Changes to an antibody Fv designed against a DUF2325 domain-containing protein

The target is a DUF2325 domain-containing protein from Nitrosomonadaceae.

Target sequence: MTALIVGGDYTQTLKRELLAYGLRRVEHWDGRQPRFAKRPIPNSARLVVILYDFVSHSVANALKQQANKNGVPLVFCRGSTHELRRKLESMELSRLPCHRLR

Starting Fv, numbered sequentially along each chain: VH: QVQLKESGPDLVQPSQTLSLTCTVSGFSVTDYEMHWVRQPPGKGLEWVGTLFIRGFKVYNSALKSRLSISRDTSKNQVFLKLSSLETEDTAMYYCTRGEIDDEEAVKSDYWGQGTSVTVSS VL: DIQMTQTTSSLSASLGDRVTFSCRASQDVQNDLNWYQQKPDGTVKLLIFYASKLQSGVPSRFSGSGSGTDYSLTIANLEQEDFATYFCQQNDDFPLTFGSGTKLEIK

Backbone model:
Amino acid sequence: MTALIVGGDYTQTLKRELLAYGLRRVEHWDGRQPRFAKRPIPNSARLVVILYDFVSHSVANALKQQANKNGVPLVFCRGSTHELRRKLESMELSRLPCHRLR
Amino acid sequence: QVQLKESGPDLVQPSQTLSLTCTVSGFSVTDYEMHWVRQPPGKGLEWVGTLFIRGFKVYNSALKSRLSISRDTSKNQVFLKLSSLETEDTAMYYCTRGEIDDEEAVKSDYWGQGTSVTVSS
Amino acid sequence: DIQMTQTTSSLSASLGDRVTFSCRASQDVQNDLNWYQQKPDGTVKLLIFYASKLQSGVPSRFSGSGSGTDYSLTIANLEQEDFATYFCQQNDDFPLTFGSGTKLEIK
Repeated sequence: MTALIVGGDYTQTLKRELLAYGLRRVEHWDGRQPRFAKRPIPNSARLVVILYDFVSHSVANALKQQANKNGVPLVFCRGSTHELRRKLESMELSRLPCHRLR
Repeated sequence: QVQLKESGPDLVQPSQTLSLTCTVSGFSVTDYEMHWVRQPPGKGLEWVGTLFIRGFKVYNSALKSRLSISRDTSKNQVFLKLSSLETEDTAMYYCTRGEIDDEEAVKSDYWGQGTSVTVSS
Repeated sequence: DIQMTQTTSSLSASLGDRVTFSCRASQDVQNDLNWYQQKPDGTVKLLIFYASKLQSGVPSRFSGSGSGTDYSLTIANLEQEDFATYFCQQNDDFPLTFGSGTKLEIK
């Protein structure tokens, strides 16, 4: 169970927040180069977090399309742990492993 | 000194509800994942469910319709409730602490001694 | 669900021996693989986490290796206290799953 963070330079606090929600691994792509639009999202990914202030619209859009095709939940945020927490709490619980019971 | 201790009834009847308590010391239940694991007699270990640091839960799918895991942070306790008991729920029940390592590995670094539960008429 | 297979149910060995336990996952668990020791009285102790990392307080005669779907626990120079049952457990995805265990018996 991997969360993928795309964008940002220093993501340690976001990484720890995602682990606190039950993700088992957090991968980080800096997302700056156009080739990230074509980079396959890992098969183990269960959540994609795009830090949209750090990623071009074309890269973000391509990754959103890939995530939708693969059925992987995706959130956009600016990069604060407060915003990430709020977004995660508003998501459909059955789509995340840490929210499997109601 | 990190310690976990399971407590509850050792004999219960089918159709009743099992209520177990894990009392911990040396750490706060809000800082770690907490797991329940059980072992039927002569069999292997079976994960029952997890309470995540942020308070969310995930349950073994075979049990989830009958299972509730919760915590009381003021008493530093974790609870397991399993309703509509069957004889197949007879097992040793353990609570464990899930530590998140600095390299993001999760491990059950401390286990309680276990409490034996027999479901019999 | 990820199935964990320990095909050997028991091993016999003598004090001072080196033994190796095997564990296979039904899919790549990306080294998120832990090893536990269960004593006859039922007490359980973490030995190895993340395939090869030694837990604090565990003797260095214990080691773990492997990747992908195939993992091993090795005990060098067996001591009396090492005669127990050893379980692998994947922590990559829910449900968390254990192998059936391998019992180490004195020869």

All structures and binding outcomes described here are computed, not measured.

(1) The first candidate is light-chain D32->L, at a CDR-L1 aspartate that only grazes target R24 and R25. Predicted affinity rises, and the candidate becomes the baseline. The leucine rests against R24, and light-chain N91 gains a backbone hydrogen bond with that arginine, although light-chain D92 loses its salt bridge to R25. Nonpolar contact with arginine's long side chain may be worth more here than a poorly engaged charge.

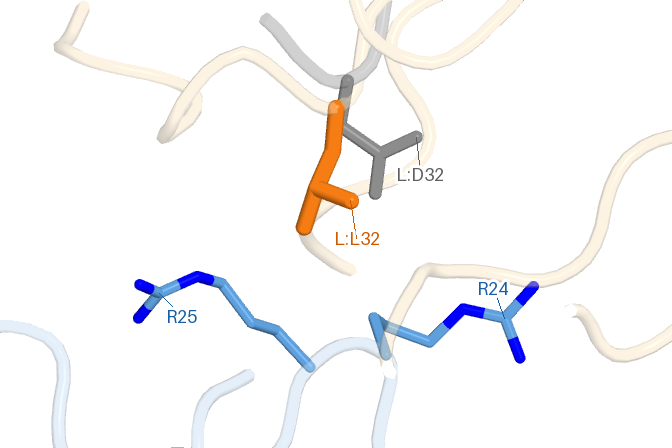
Light-chain D32->L beside target R24 and R25, with the old side chain gray, the new one orange and target residues blue. Dashes in these pictures mark polar contacts in a single prediction; the text goes by what most predictions agree on, which may be fewer bonds.

(2) Heavy-chain E104->D is combined with light-chain L32->T + N91->L + F94->Y. E104 skims target L19 and R24, the three light-chain residues all contact R24, and F94 also reaches P97 and R100. Compared with the baseline, these changes produce much looser predicted binding. No reliable pose emerges, so the contacts cannot explain the loss.

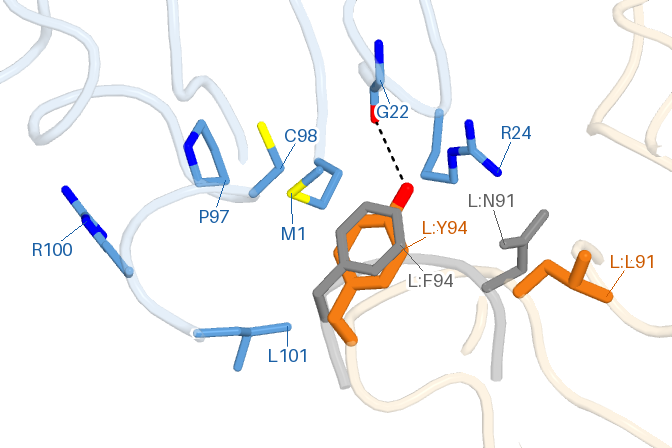
Light-chain F94->Y and N91->L, with target residues including M1, R24, P97 and R100.

(3) Light-chain L96->Y alters a CDR-L3 residue with no consistent target contact. Given this change, the binder is expected to bind far worse. Again the complex cannot be modeled with confidence. The position may have too little room for an aromatic ring.

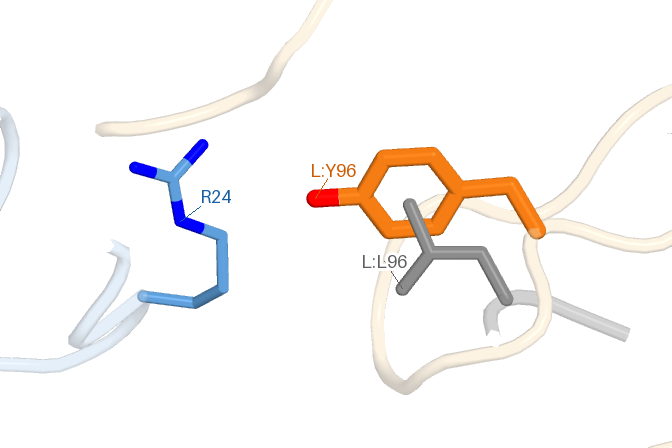
Light-chain L96->Y and target R24.

(4) Heavy-chain F52->A removes a CDR-H2 ring that lies against target G22 and P97. The Fv becomes a tighter binder in the model, and this is the new baseline. Alanine only brushes target A20, Y21 and G22, but heavy-chain I53 gains a backbone-to-backbone hydrogen bond with A20, and heavy-chain E104 settles against K15 and L19. The smaller side chain probably lets the loop approach the target helix more closely.

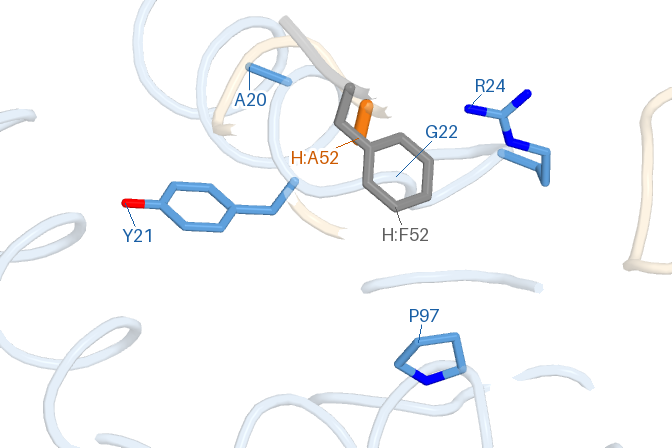
Heavy-chain F52->A with target A20, Y21, G22, R24 and P97.

(5) Light-chain L96->F replaces a leucine that now lightly touches target R24. The computed result is a large loss relative to the baseline. The ring contacts R24, but light-chain N91 loses its hydrogen bond to that residue and light-chain D93 its salt bridge to R46. Since tyrosine also fares badly, aromatic bulk here probably disturbs CDR-L3.

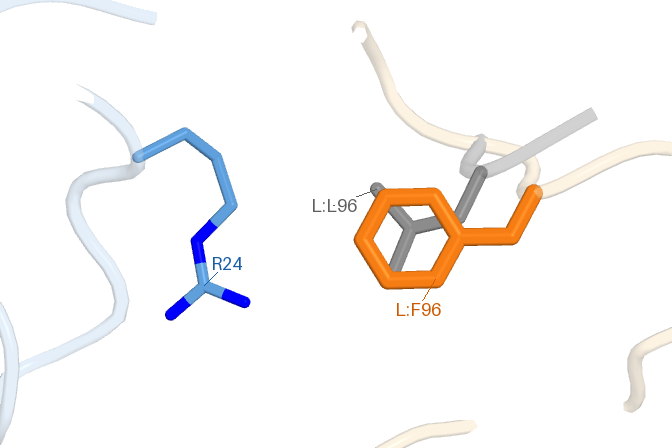
Light-chain L96->F and target R24.

(6) This candidate joins heavy-chain E33->Q + Y59->I + E104->Q with light-chain F94->W. In the baseline, E33 forms a salt bridge with target R24, Y59 has no steady contact, E104 meets K15 and L19, and F94 meets M1 and R24. The modeled complex suggests much looser binding. Q104 gains hydrogen bonds with target R24 and V26, and W94 with G22, but the salt bridges to R24 and R46 disappear, as does the backbone bond from light-chain D92 to M1. Lost charge pairing is a plausible cause, though no change is isolated.

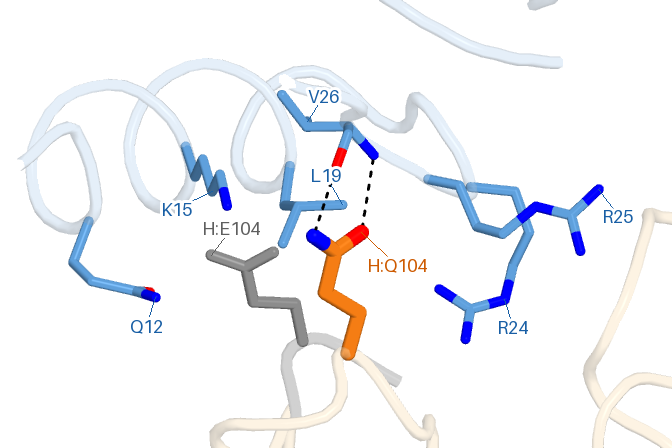
Heavy-chain E104->Q with target residues including K15, L19, R24, R25 and V26.

(7) Heavy-chain F56->I + Y59->Q accompany light-chain L32->F + D93->T. F56 lies against target L93, Y59 makes no lasting contact, L32 now rests on R25, and D93 contacts M1 and pairs with R46. Predicted affinity falls sharply. I56 and F32 keep the old partners, and I56 adds Y21, whereas T93 gives up the salt bridge and scarcely reaches M1. That weakened contact may contribute, but the changes cannot be separated.

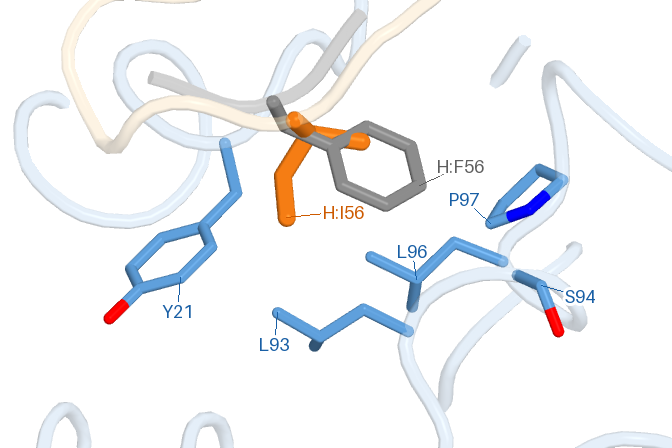
Heavy-chain F56->I with target residues including Y21, L93 and P97.

(8) Heavy-chain D101->G + A105->V are paired with light-chain Q30->Y + N91->S. D101 grazes target R16, A105 has no steady contact, and Q30 and N91 form hydrogen bonds with R25 and R24 respectively. Together the changes produce tighter predicted binding, and all are carried into the baseline. G101 forms a backbone hydrogen bond with R16, Y30 lies against R25, and V105 and S91 lightly touch L19 and R24. Heavy-chain V58 also meets target C98. Glycine's flexibility and tyrosine's broad face may outweigh the lost hydrogen bonds, although neither is tested alone.

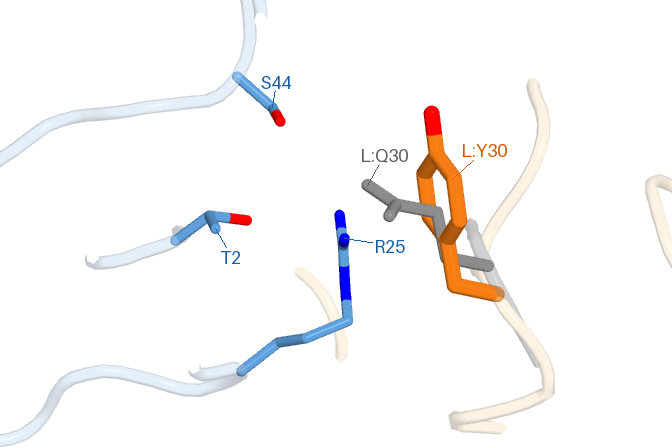
Light-chain Q30->Y with target T2, R25 and S44.

(9) Heavy-chain I100->L + E104->V come with light-chain D92->F + F94->A. I100 contacts target R16 and L19, E104 and D92 form salt bridges with K15 and R25, and F94 covers M1, R24 and C98. With these changes the binder is expected to bind far worse. The salt bridges vanish, L100 loses R16, and A94 retains only a faint contact with M1. Losses of charge pairing and of nonpolar surface could both be responsible.

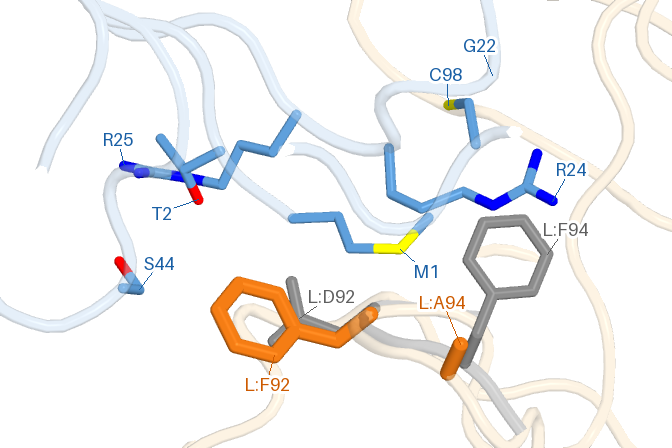
Light-chain D92->F and F94->A with target residues including M1, R24, R25 and C98.

(10) Heavy-chain V58->T adds a hydroxyl where valine rests against target C98. In the model the Fv becomes neither a tighter nor a weaker binder, and the baseline stands. Threonine only brushes P97 and C98, while heavy-chain A52 gains contact with Y21. The position seems to tolerate a polar group on a side chain of similar shape.

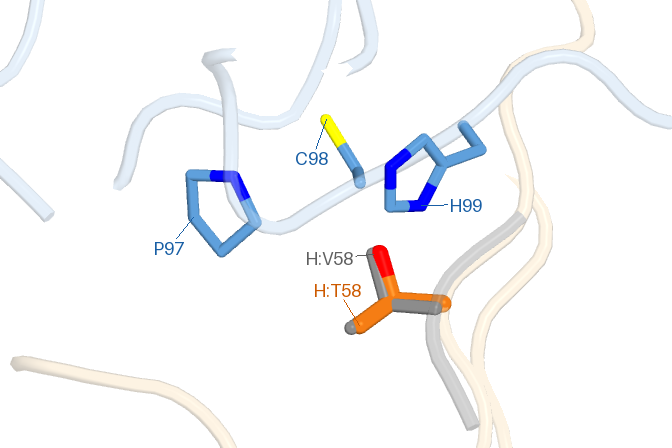
Heavy-chain V58->T with target P97, C98 and H99.

(11) Heavy-chain R54->E + I100->T are joined by light-chain L32->F + S91->Y. R54 pairs with target E17 and contacts A20 and Y21, though it sits near the like-charged R85. I100 contacts R16 and L19, L32 meets R25, and S91 grazes R24. The computed result is a large loss relative to the baseline. There is no dependable pose, so repulsion between E54 and target E17 is only one possible explanation.

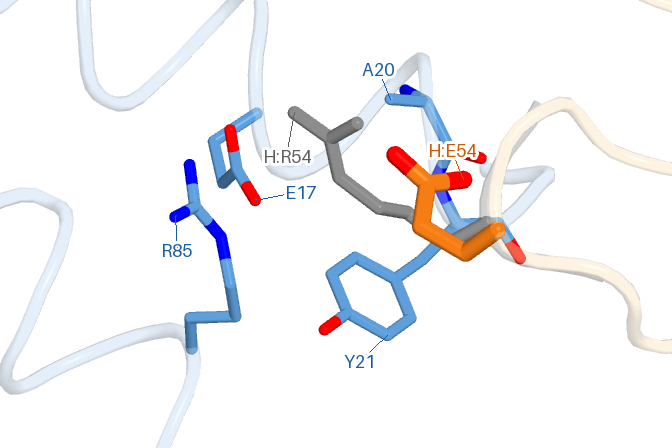
Heavy-chain R54->E, laid onto the baseline pose, with target E17, A20, Y21 and R85.

(12) Heavy-chain E33->A replaces the CDR-H1 glutamate that forms a salt bridge with target R24. The modeled complex suggests that this greatly loosens binding. Alanine makes no steady contact, and a new backbone hydrogen bond between light-chain S91 and R24 does not compensate. This isolated change points to the salt bridge as an anchor, consistent with the candidate carrying E33->Q.

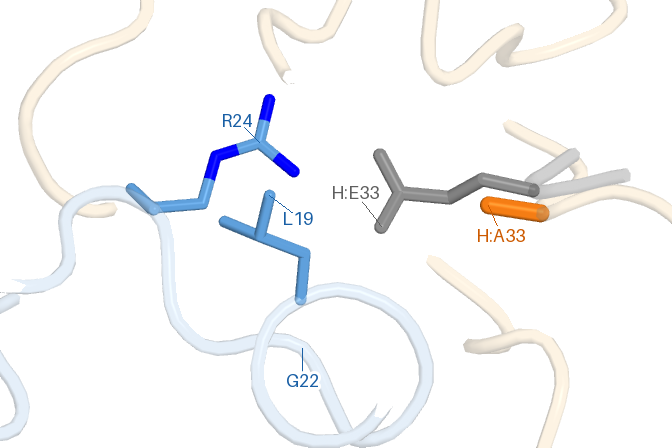
Heavy-chain E33->A with target L19, G22 and R24.

(13) Heavy-chain E103->D shortens a CDR-H3 side chain that has no consistent contact in the baseline. Predicted affinity is about equal, and the change is not kept. Aspartate preserves the charge and likewise stays clear of the target, which probably explains the parity.

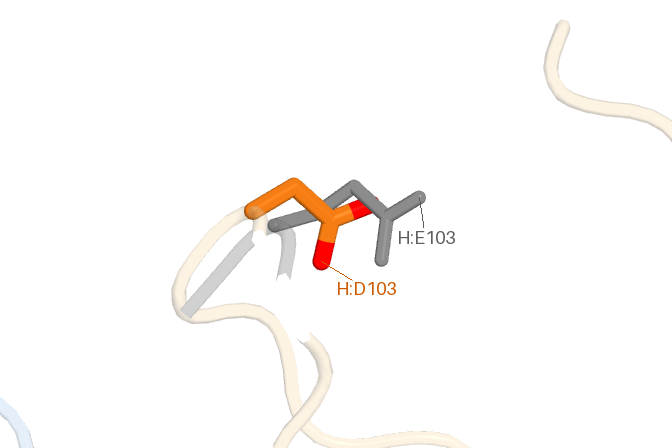
Heavy-chain E103->D, with no target residue near enough to be drawn.

(14) This candidate carries heavy-chain A52->G + F56->L + G101->R + E104->D. A52 skims target A20 to G22, F56 lies against Y21 and L93, G101 bonds with R16, and E104 pairs with K15. The changes produce much looser predicted binding than the baseline. D104 keeps the salt bridge, but G52 and R101 lack steady contacts and L56 meets H99 instead. The backbone bonds from heavy-chain I53 and R54 to A20, and from I100 to R16, are lost, suggesting that both loops sit less well on the helix.

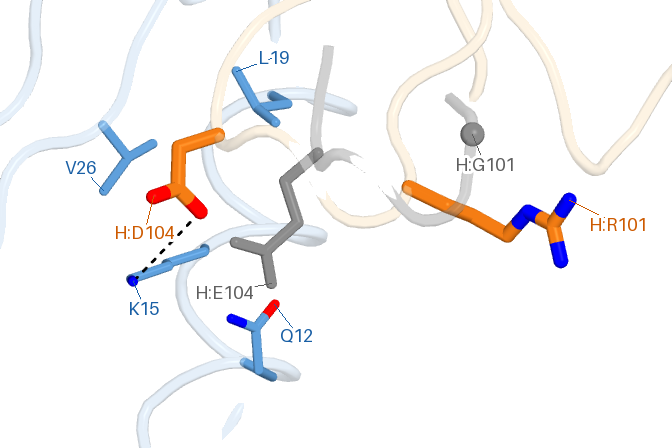
Heavy-chain E104->D and G101->R with target Q12, K15, L19 and V26.

(15) Heavy-chain A52->R puts a long, charged side chain where alanine lightly touches target A20, Y21 and G22. The binder is then expected to bind far worse. Arginine contacts G22, but the pose shifts, heavy-chain I53 and R54 lose their backbone bonds to A20, and heavy-chain F56 leaves Y21. As with the original phenylalanine, bulk appears to hold the loop away from the helix.

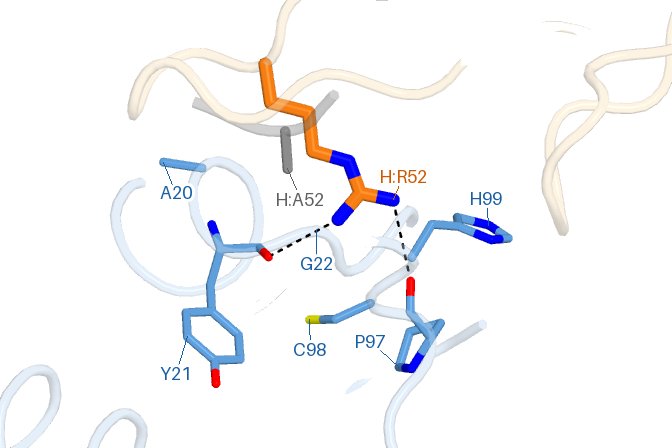
Heavy-chain A52->R with target residues including A20, Y21, G22 and P97.

The best design is candidate 8, which carries heavy-chain F52->A + D101->G + A105->V and light-chain Q30->Y + D32->L + N91->S. It is predicted to bind far better than the starting Fv, with a confidently modeled interface.

Final sequence: VH: QVQLKESGPDLVQPSQTLSLTCTVSGFSVTDYEMHWVRQPPGKGLEWVGTLAIRGFKVYNSALKSRLSISRDTSKNQVFLKLSSLETEDTAMYYCTRGEIGDEEVVKSDYWGQGTSVTVSS VL: DIQMTQTTSSLSASLGDRVTFSCRASQDVYNLLNWYQQKPDGTVKLLIFYASKLQSGVPSRFSGSGSGTDYSLTIANLEQEDFATYFCQQSDDFPLTFGSGTKLEIK

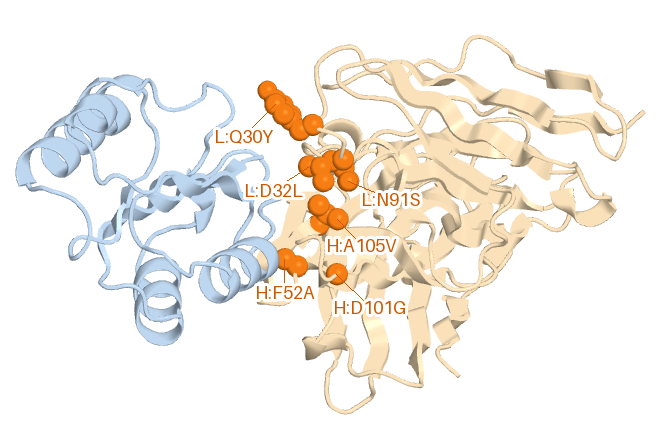
The final complex, with the target pale blue, the binder pale orange and side chains that differ from the start as orange spheres.

The predictions favor a binder that combines charge pairing with a close backbone fit to the target helix around R16 and A20. Single changes give the firmest guidance: glutamate at heavy-chain 33 to pair with target R24, alanine at heavy-chain 52 to let CDR-H2 reach A20, and leucine over aspartate at light-chain 32, beside R24 and R25.

Support for the other positions comes from modeled contacts and grouped changes. Acids at heavy-chain 104 and light-chain 92 pair with target K15 and R25, and heavy-chain R54 pairs with E17. Heavy-chain I100 and G101 bond with R16. Aromatic rings at heavy-chain 56 and light-chain 30 and 94 cover Y21 and L93, R25, and M1, R24 and C98, respectively. Conservative changes at heavy-chain 58 and 103 make little difference. The predictions disfavor removing the heavy-chain E33 charge, placing bulk at heavy-chain 52, and introducing an aromatic ring at light-chain 96.